The target is a bacterial toxin of the HicA family, from a type II toxin-antitoxin system.

Target sequence: MVSLFLKFTDYPCRDVKRALSALGFRFIAQKGSHEQWEKIENGIKRKVTVDCHGGVVKAKDVRSIIAQAGVSKSDFLKVIGKN

Starting nanobody, numbered sequentially along the chain: QVQLVESGGGSVQAGGSLRLSCAASGVTSSIFRMGWFRQAPGKQREFVAAINVILGKPYYADSVKGRFTITRDNAKNTMYLQMDSLKPEDTAVYYCNARAFDSGDLPKDYWGQGTQVTVSS

A model of the two together, with the target as the first chain:
């Protein structure tokens, strides 16, 4: 049985960006290490900032990304685990 | 590479129903979204419906909510659009679309060749 104890860890930036793409977000702009991603759904714009230092997004930043994306923790972890 | 083949288009009178099918083949394990778009003559292609393959969540354009239902076969790789209560303004070429992570970091869109739906008043 695969463990369902979902945990926040550092993730490769590639995996985080692929997860955001799968959730309907698109890259809009970059300033330094900060990438801005956006999704418009039913007239609502959501903005997510990805801070990609050394190819990695830190666990605390992953939590912020989930909140900004407006998705549940379990949905985000399911999507990023598909990568 | 993903290949998409639509079927099920045709002519029907207003109030009628049609069911469109889209069979996906090739490297389908990387598909994360499938959906339908439509294009009437002289107009831009518009979104109709999609299903998130990973989460199993469908979503629809406002103009078709309550009339159209998107589903996916449990055997995977085939998507359906059940179109009920059809109106003349639903007349268009309907295109199957899939989004997938091909060989790169960026997703790619794949398109079928389209199937004509004609709704007569």

Every structure and binding effect described here is computed, and none has been measured.

The first mutant changes Arg99 to Tyr in the nanobody's CDR3, and predicted affinity stays about the same. Arg99 lies close to the target's Arg26, placing two positive charges together. Tyrosine removes that pairing but only grazes the same target residue, so it may offer little in exchange. The starting design remains the parent, the best design so far and the one from which each new mutant is made.

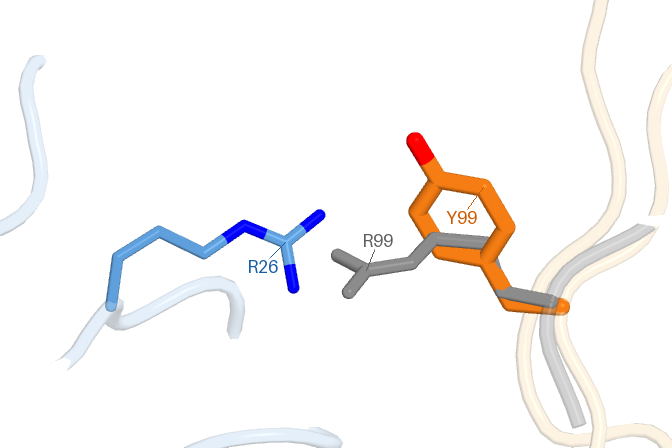
Arg99 to Tyr beside the target's Arg26, with the old side chain in gray, the new one in orange and the target in blue. Each close-up shows one of several predicted models, with close polar atoms joined by dashes; the text goes by what most predictions agree on, which may be fewer bonds.

Changing Phe101 to Thr, also in CDR3, is predicted to be harmful. In the parent, the phenyl ring rests against the target's Arg18 and Ser21, both in a helix. The mutant cannot be placed reliably on the target, so its contacts are unknown, but a small polar side chain probably cannot cover the surface that the ring does.

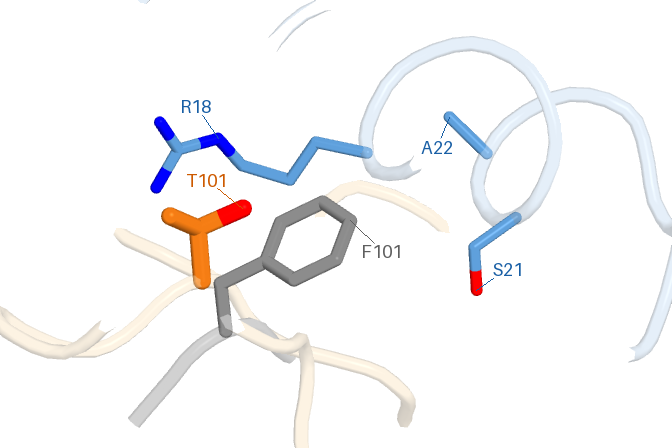
Phe101 to Thr, with the target's Arg18, Ser21 and Ala22.

In CDR2, the mutant with Leu55 to Ser is predicted to bind more weakly. Leucine lies against the target's Asp75, Lys78 and Val79, where the valine and the carbon chain of the lysine offer nonpolar surface. No dependable arrangement emerges for the serine mutant. Loss of hydrophobic packing is a reasonable inference, and Leu55 stays.

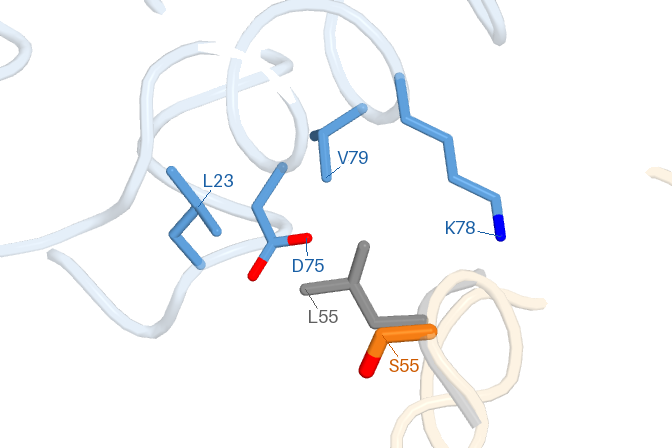
Leu55 to Ser, overlaid on the parent's pose, with the target's Leu23, Asp75, Lys78 and Val79.

Phe101 to Val underperforms the parent in silico. The modelled complex is too uncertain to show what replaces the ring's contacts with the target's Arg18 and Ser21. Valine has roughly the shape of threonine without the hydroxyl, so the two results together suggest that a small side chain is insufficient here even when it is nonpolar.

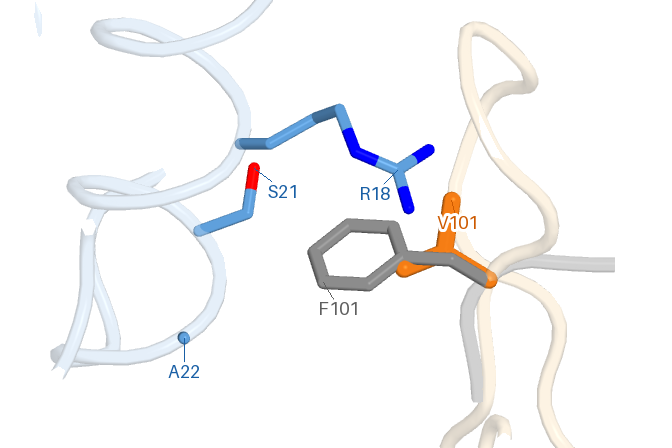
Phe101 to Val, superimposed on the parent's pose, near the target's Arg18, Ser21 and Ala22.

A double mutant combines Phe32 to His in CDR1 with Leu106 to Tyr in CDR3, and predicted affinity increases. Histidine keeps the old ring's packing against the target's Ser21 and Ala22 and adds a hydrogen bond to that serine. Leu106 has no consistent partner, whereas tyrosine lies against the target's Phe27, Glu35 and Trp37 and hydrogen bonds to the glutamate. A ring bearing a hydroxyl suits this mixture of aromatic and acidic groups.

The nanobody also shifts. Its Arg33 now meets the target's Ala22 and Gly24, bonding to the alanine's backbone. Meanwhile Phe101 leaves the target's Ser21, Gly104 loses a backbone hydrogen bond to the target's Arg18, and Asp105 stops packing against the target's Arg14. Neither change can be credited alone, and both pass into the new parent.

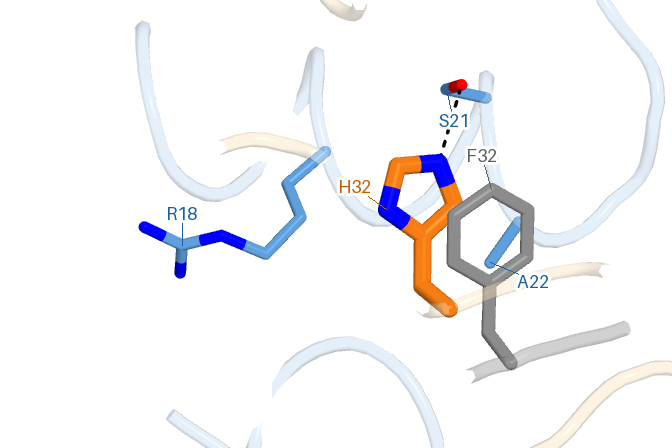
Phe32 to His, with the target's Arg18, Ser21 and Ala22.

With Asn52 to Phe in CDR2, predicted affinity is lower. Asparagine hydrogen bonds to the backbone of the target's Ala22, while phenylalanine spreads over that residue and the adjoining Leu23 and Gly24. The nanobody's Arg33 loses its contacts in this stretch and approaches the like charge of the target's Arg26. Phe101 gains contact with the target's Lys17, and Asp105 a salt bridge to the target's Arg14, but these apparently do not compensate. The ring may be too bulky for the site.

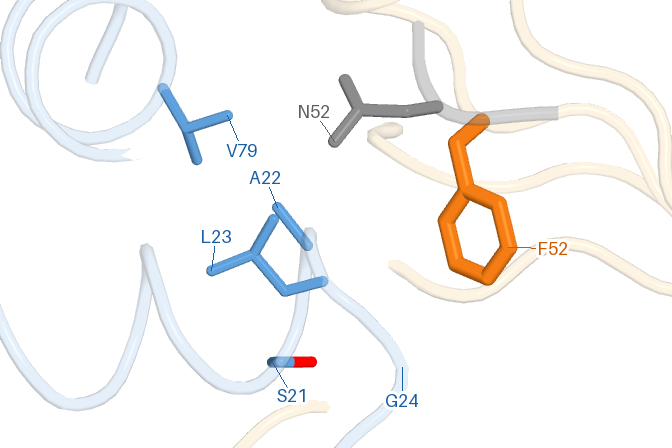
Asn52 to Phe, with the target's Ser21 through Gly24 and Val79.

Predicted affinity decreases sharply on changing Phe101 to Asp. In the current parent, the ring lies against the target's Arg14 and Arg18. An acid might seem a natural partner for arginines, yet the mutant has no well-defined position on the target. Arginine also offers a carbon chain and a flat guanidinium face, and packing against these seems to matter more here than opposite charge.

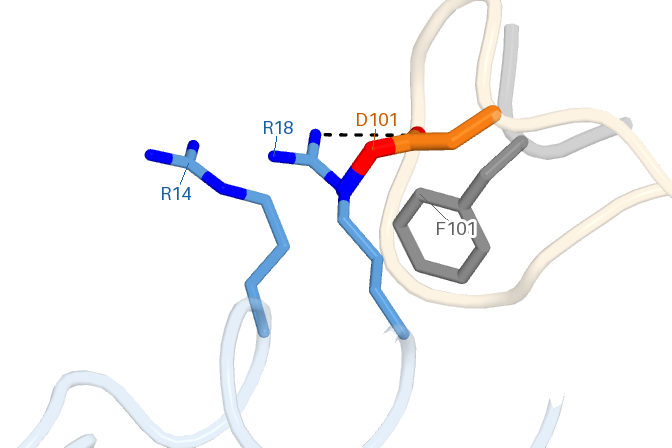
Phe101 to Asp beside the target's Arg14 and Arg18.

The neutral counterpart, Phe101 to Asn, is predicted to bind more weakly than the parent. Asparagine still touches the target's Arg18 but no longer its Arg14, which also loses a hydrogen bond with the backbone of the nanobody's Gly104. Pro107 picks up contact with the target's Arg18. The ring may therefore both cover the helix and help position the neighboring loop, and it is retained.

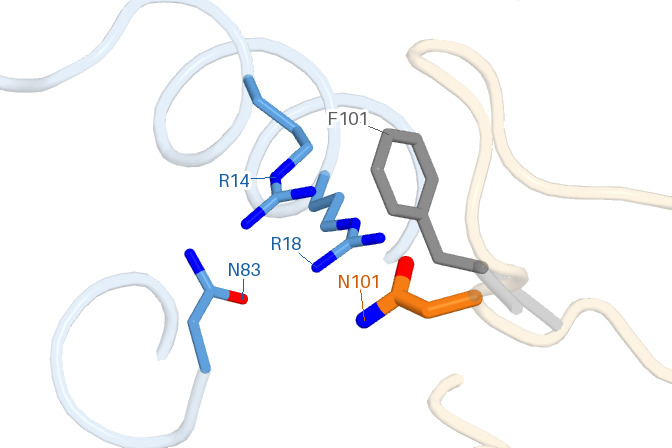
Phe101 to Asn, with the target's Arg14, Arg18 and Asn83.

Arg99 to Gln together with Tyr106 to Asp is predicted to be very harmful. In the parent, Arg99 hydrogen bonds to the backbone of the target's Phe25 and lies against its Arg26, while Tyr106 covers the target's Phe27, Glu35 and Trp37. The mutant yields no trustworthy model of the complex. Aspartate removes a ring and could bring negative charge near the target's glutamate, a plausible cause, though the effect of Gln99 cannot be separated from it.

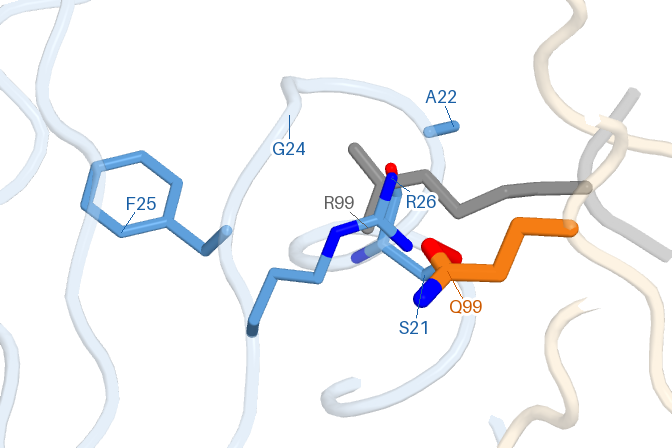
Arg99 to Gln, with the target's Ser21, Gly24, Phe25 and Arg26.

The mutant carrying Phe101 to Trp outperforms the parent in silico. Tryptophan preserves the packing against the target's Arg14 and Arg18 and extends it to Lys17 of the same helix. Its broad indole ring is well suited to lying along long, positively charged side chains. Since threonine, valine, aspartate and asparagine all underperform here, aromatic surface appears to be what this position needs. Trp101 is carried forward.

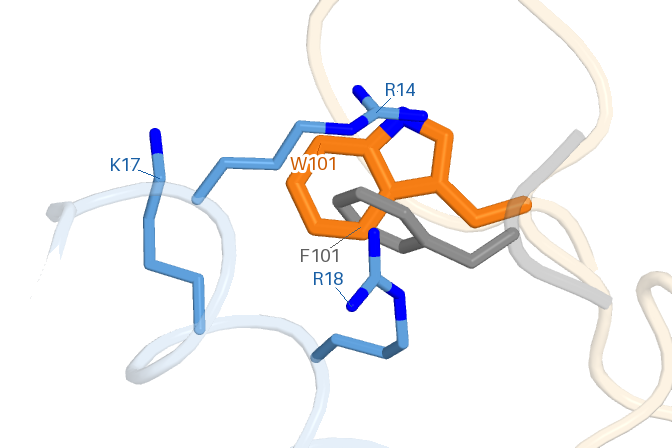
Phe101 to Trp, with the target's Arg14, Lys17 and Arg18.

Asn52 to Leu is predicted to be helpful. The position gives up its packing and hydrogen bond at the target's Ala22 and instead meets the target's Leu23. Elsewhere, Ile54 gains contact with the target's Lys78, and Trp101 with the target's Ser21. Arg33 lets go of the target's Ala22 and Gly24, as it does in the Phe52 mutant, so that loss alone is unlikely to explain the earlier result. A moderately sized nonpolar side chain seems to fit better than a ring, and Leu52 joins the parent.

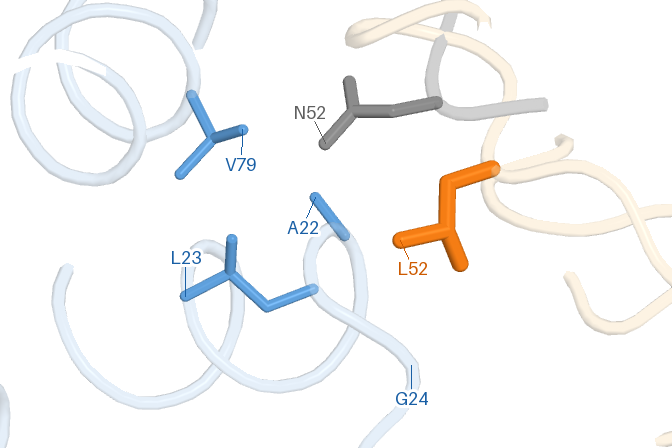
Asn52 to Leu, with the target's Ala22, Leu23, Gly24 and Val79.

Changing Asp109 to Ile in CDR3 leaves predicted affinity far lower. Aspartate forms a salt bridge with the target's Arg26, whereas isoleucine finds no lasting contact. The acid may be especially valuable because the nanobody's own Arg99 brings further positive charge to this area. Asp109 is kept.

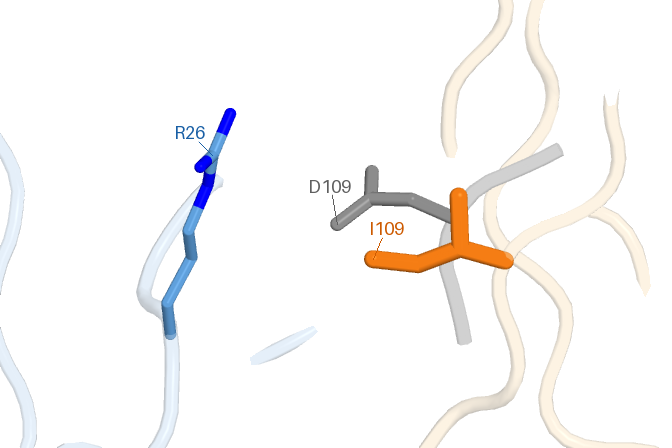
Asp109 to Ile beside the target's Arg26.

A mutant with both Leu52 to Phe and Arg99 to Ser underperforms by a wide margin in silico. In the parent, Leu52 touches the target's Leu23, and Arg99 rests against the target's Arg26 despite their like charges. The mutant's placement is too uncertain to interpret. Phenylalanine has already underperformed asparagine at position 52, and serine is probably too short to replace the arginine's packing, but the share of each change is unknown.

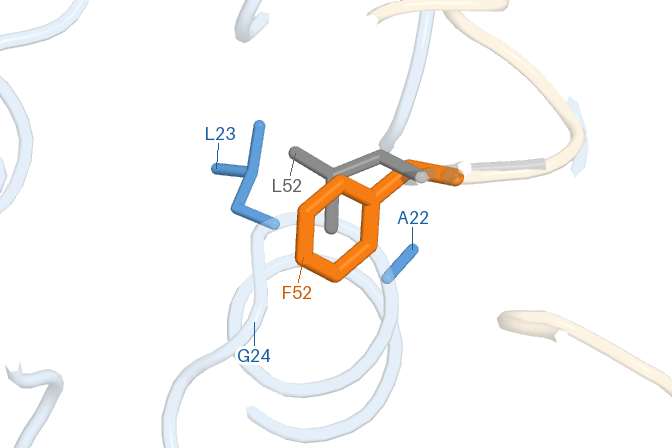
Leu52 to Phe, with the target's Ala22, Leu23 and Gly24.

Pairing Leu52 to Arg with Tyr106 to Arg gives a mutant predicted to bind much more weakly. Arg52 still touches the target's Leu23, bonds to its backbone and forms a salt bridge with the target's Glu41. Arg106 keeps contact with the target's Phe27, hydrogen bonds to its Gln30 and forms a salt bridge with its Glu35.

However, each new arginine also approaches a target lysine, Lys39 for position 52 and Lys17 for position 106. The tyrosine's contact with the target's Trp37 is gone, as is that of Ile54 with the target's Lys78. Repulsion and lost packing may outweigh the new salt bridges, and neither change is adopted.

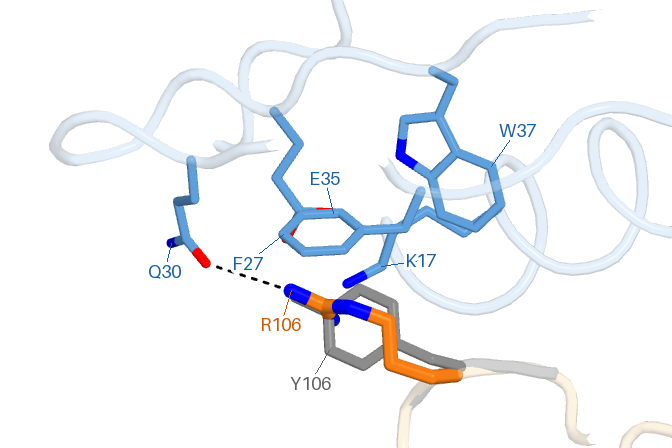
Tyr106 to Arg among the target's Lys17, Phe27, Gln30, Glu35 and Trp37.

Predicted affinity is higher with Tyr59 to Asn in CDR2. Both side chains lie against the target's Glu41, so the contacts do not explain the gain. A small polar group may simply be more comfortable beside a carboxylate. This mutant becomes the parent.

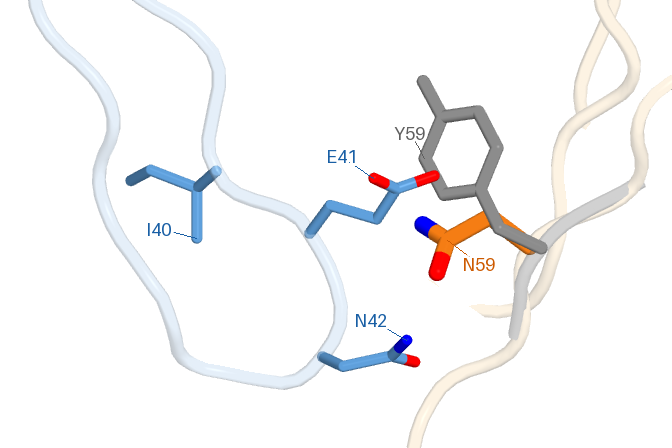
Tyr59 to Asn, with the target's Ile40, Glu41 and Asn42.

At the same position, Asn59 to Val is predicted to be harmful. Valine also touches the target's Glu41, and again the contacts show no cause. Because valine is close to asparagine in size, the comparison suggests that polarity matters as well as compactness. Asn59 stays.

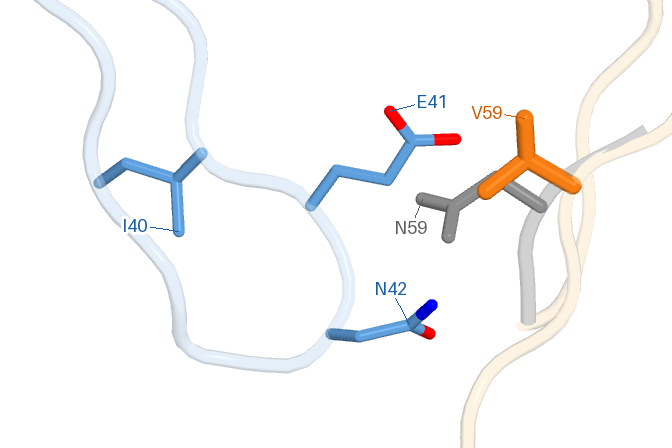
Asn59 to Val, with the target's Ile40, Glu41 and Asn42.

Leu52 to Val is predicted to be harmless, with no clear gain. Valine touches the target's Ala22 as well as its Leu23. Arg33 regains its packing and hydrogen bond at the target's Ala22, and His32 reaches the target's Arg18, but Asn59 parts from the target's Glu41 and Trp101 from the target's Ser21. These exchanges appear to balance, consistent with a site that accepts either aliphatic residue. The parent keeps leucine.

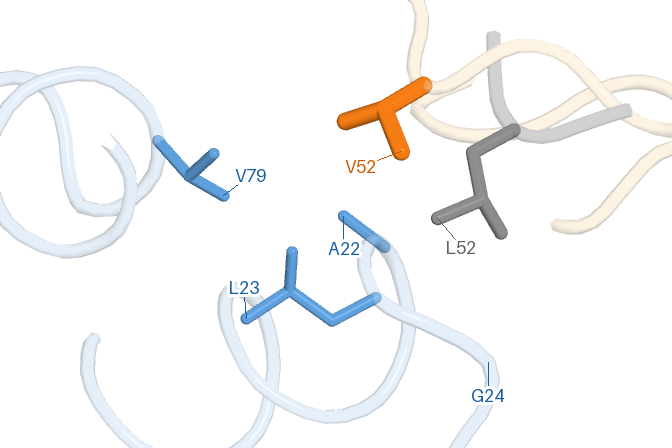
Leu52 to Val, with the target's Ala22, Leu23, Gly24 and Val79.

With Pro107 to Val in CDR3, predicted affinity decreases greatly. Proline only brushes the target's Ser21 and Trp37, and the mutant cannot be positioned with any certainty. Such light contact hardly accounts for so large an effect. Proline restricts the backbone, so it may hold the loop in a shape that presents Trp101 and Tyr106 to the target.

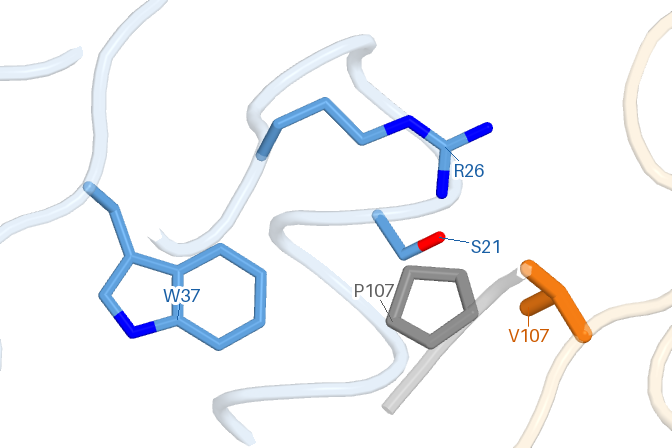
Pro107 to Val, with the target's Ser21, Arg26 and Trp37.

Arg99 to Tyr, made now in the current parent, gives a mutant predicted to bind more tightly. Arginine hydrogen bonds to the backbone of the target's Gly24 and presses against the like charge of its Arg26. Tyrosine lies across the target's Ser21, Phe25 and Arg26 and bonds to the backbone of that phenylalanine. His32 gains a hydrogen bond to the backbone of the target's Ala22, and Asp109 recovers its salt bridge with the target's Arg26, although the nanobody's Arg33 also nears that charge.

The same change makes little difference in the starting design, where tyrosine scarcely reaches the target. The intervening changes have probably brought it within range, showing how much a substitution can depend on its background. Tyr99 is retained.

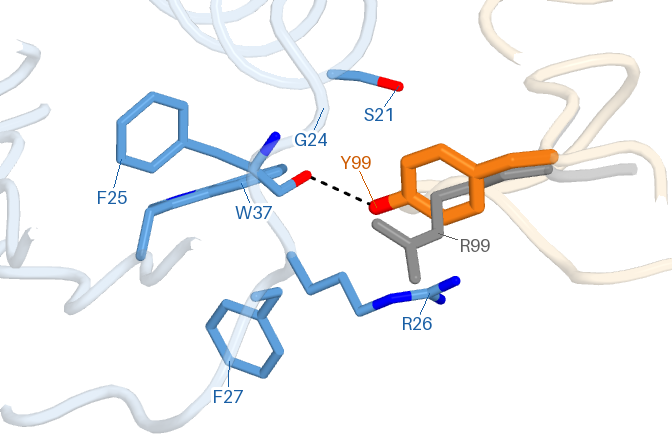
Arg99 to Tyr, with the target's Ser21, Gly24 through Phe27 and Trp37.

This mutant is the best design overall, and its predicted affinity is far higher than that of the start. It carries Phe32 to His, Asn52 to Leu, Tyr59 to Asn, Arg99 to Tyr, Phe101 to Trp and Leu106 to Tyr, and its interface is modelled with confidence.

Final nanobody: QVQLVESGGGSVQAGGSLRLSCAASGVTSSIHRMGWFRQAPGKQREFVAAILVILGKPNYADSVKGRFTITRDNAKNTMYLQMDSLKPEDTAVYYCNAYAWDSGDYPKDYWGQGTQVTVSS

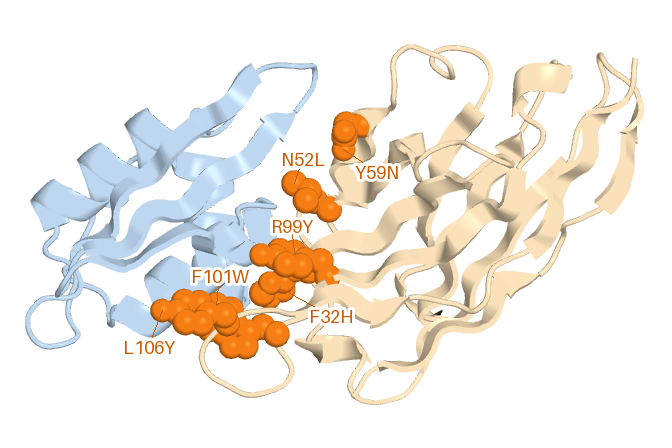
The whole final complex, with the target in pale blue, the nanobody in pale orange and side chains that differ from the start as orange spheres.

Against this target, the predictions favor a CDR3 rich in aromatic side chains. Position 101 does best with a large ring, with tryptophan covering the target's Arg14, Lys17, Arg18, Ser21 and Trp37. Tyrosine at 106 suits the target's Phe27, Glu35 and Trp37, and histidine at 32 in CDR1 bonds to the target's Ser21 and Ala22, although these two changes are only ever introduced together. In that setting, tyrosine at 99 adds packing and a bond to the backbone of the target's Phe25. The loop also appears to need an acid at 109, facing the target's Arg26, and proline at 107, probably for shape.

In CDR2, the predictions favor aliphatic packing: leucine or valine at 52 against the target's Leu23, and leucine at 55, alongside the unvaried Ile54, against the target's Lys78 and Val79. A small polar residue is preferred at 59, beside the target's Glu41. They disfavor small or acidic residues at 101, phenylalanine at 52, serine at 55, and the loss of Pro107 or Asp109. They also caution against trading packing for charge, since the mutants that offer a charged target residue a new opposite charge at the cost of a ring are predicted to bind much more weakly.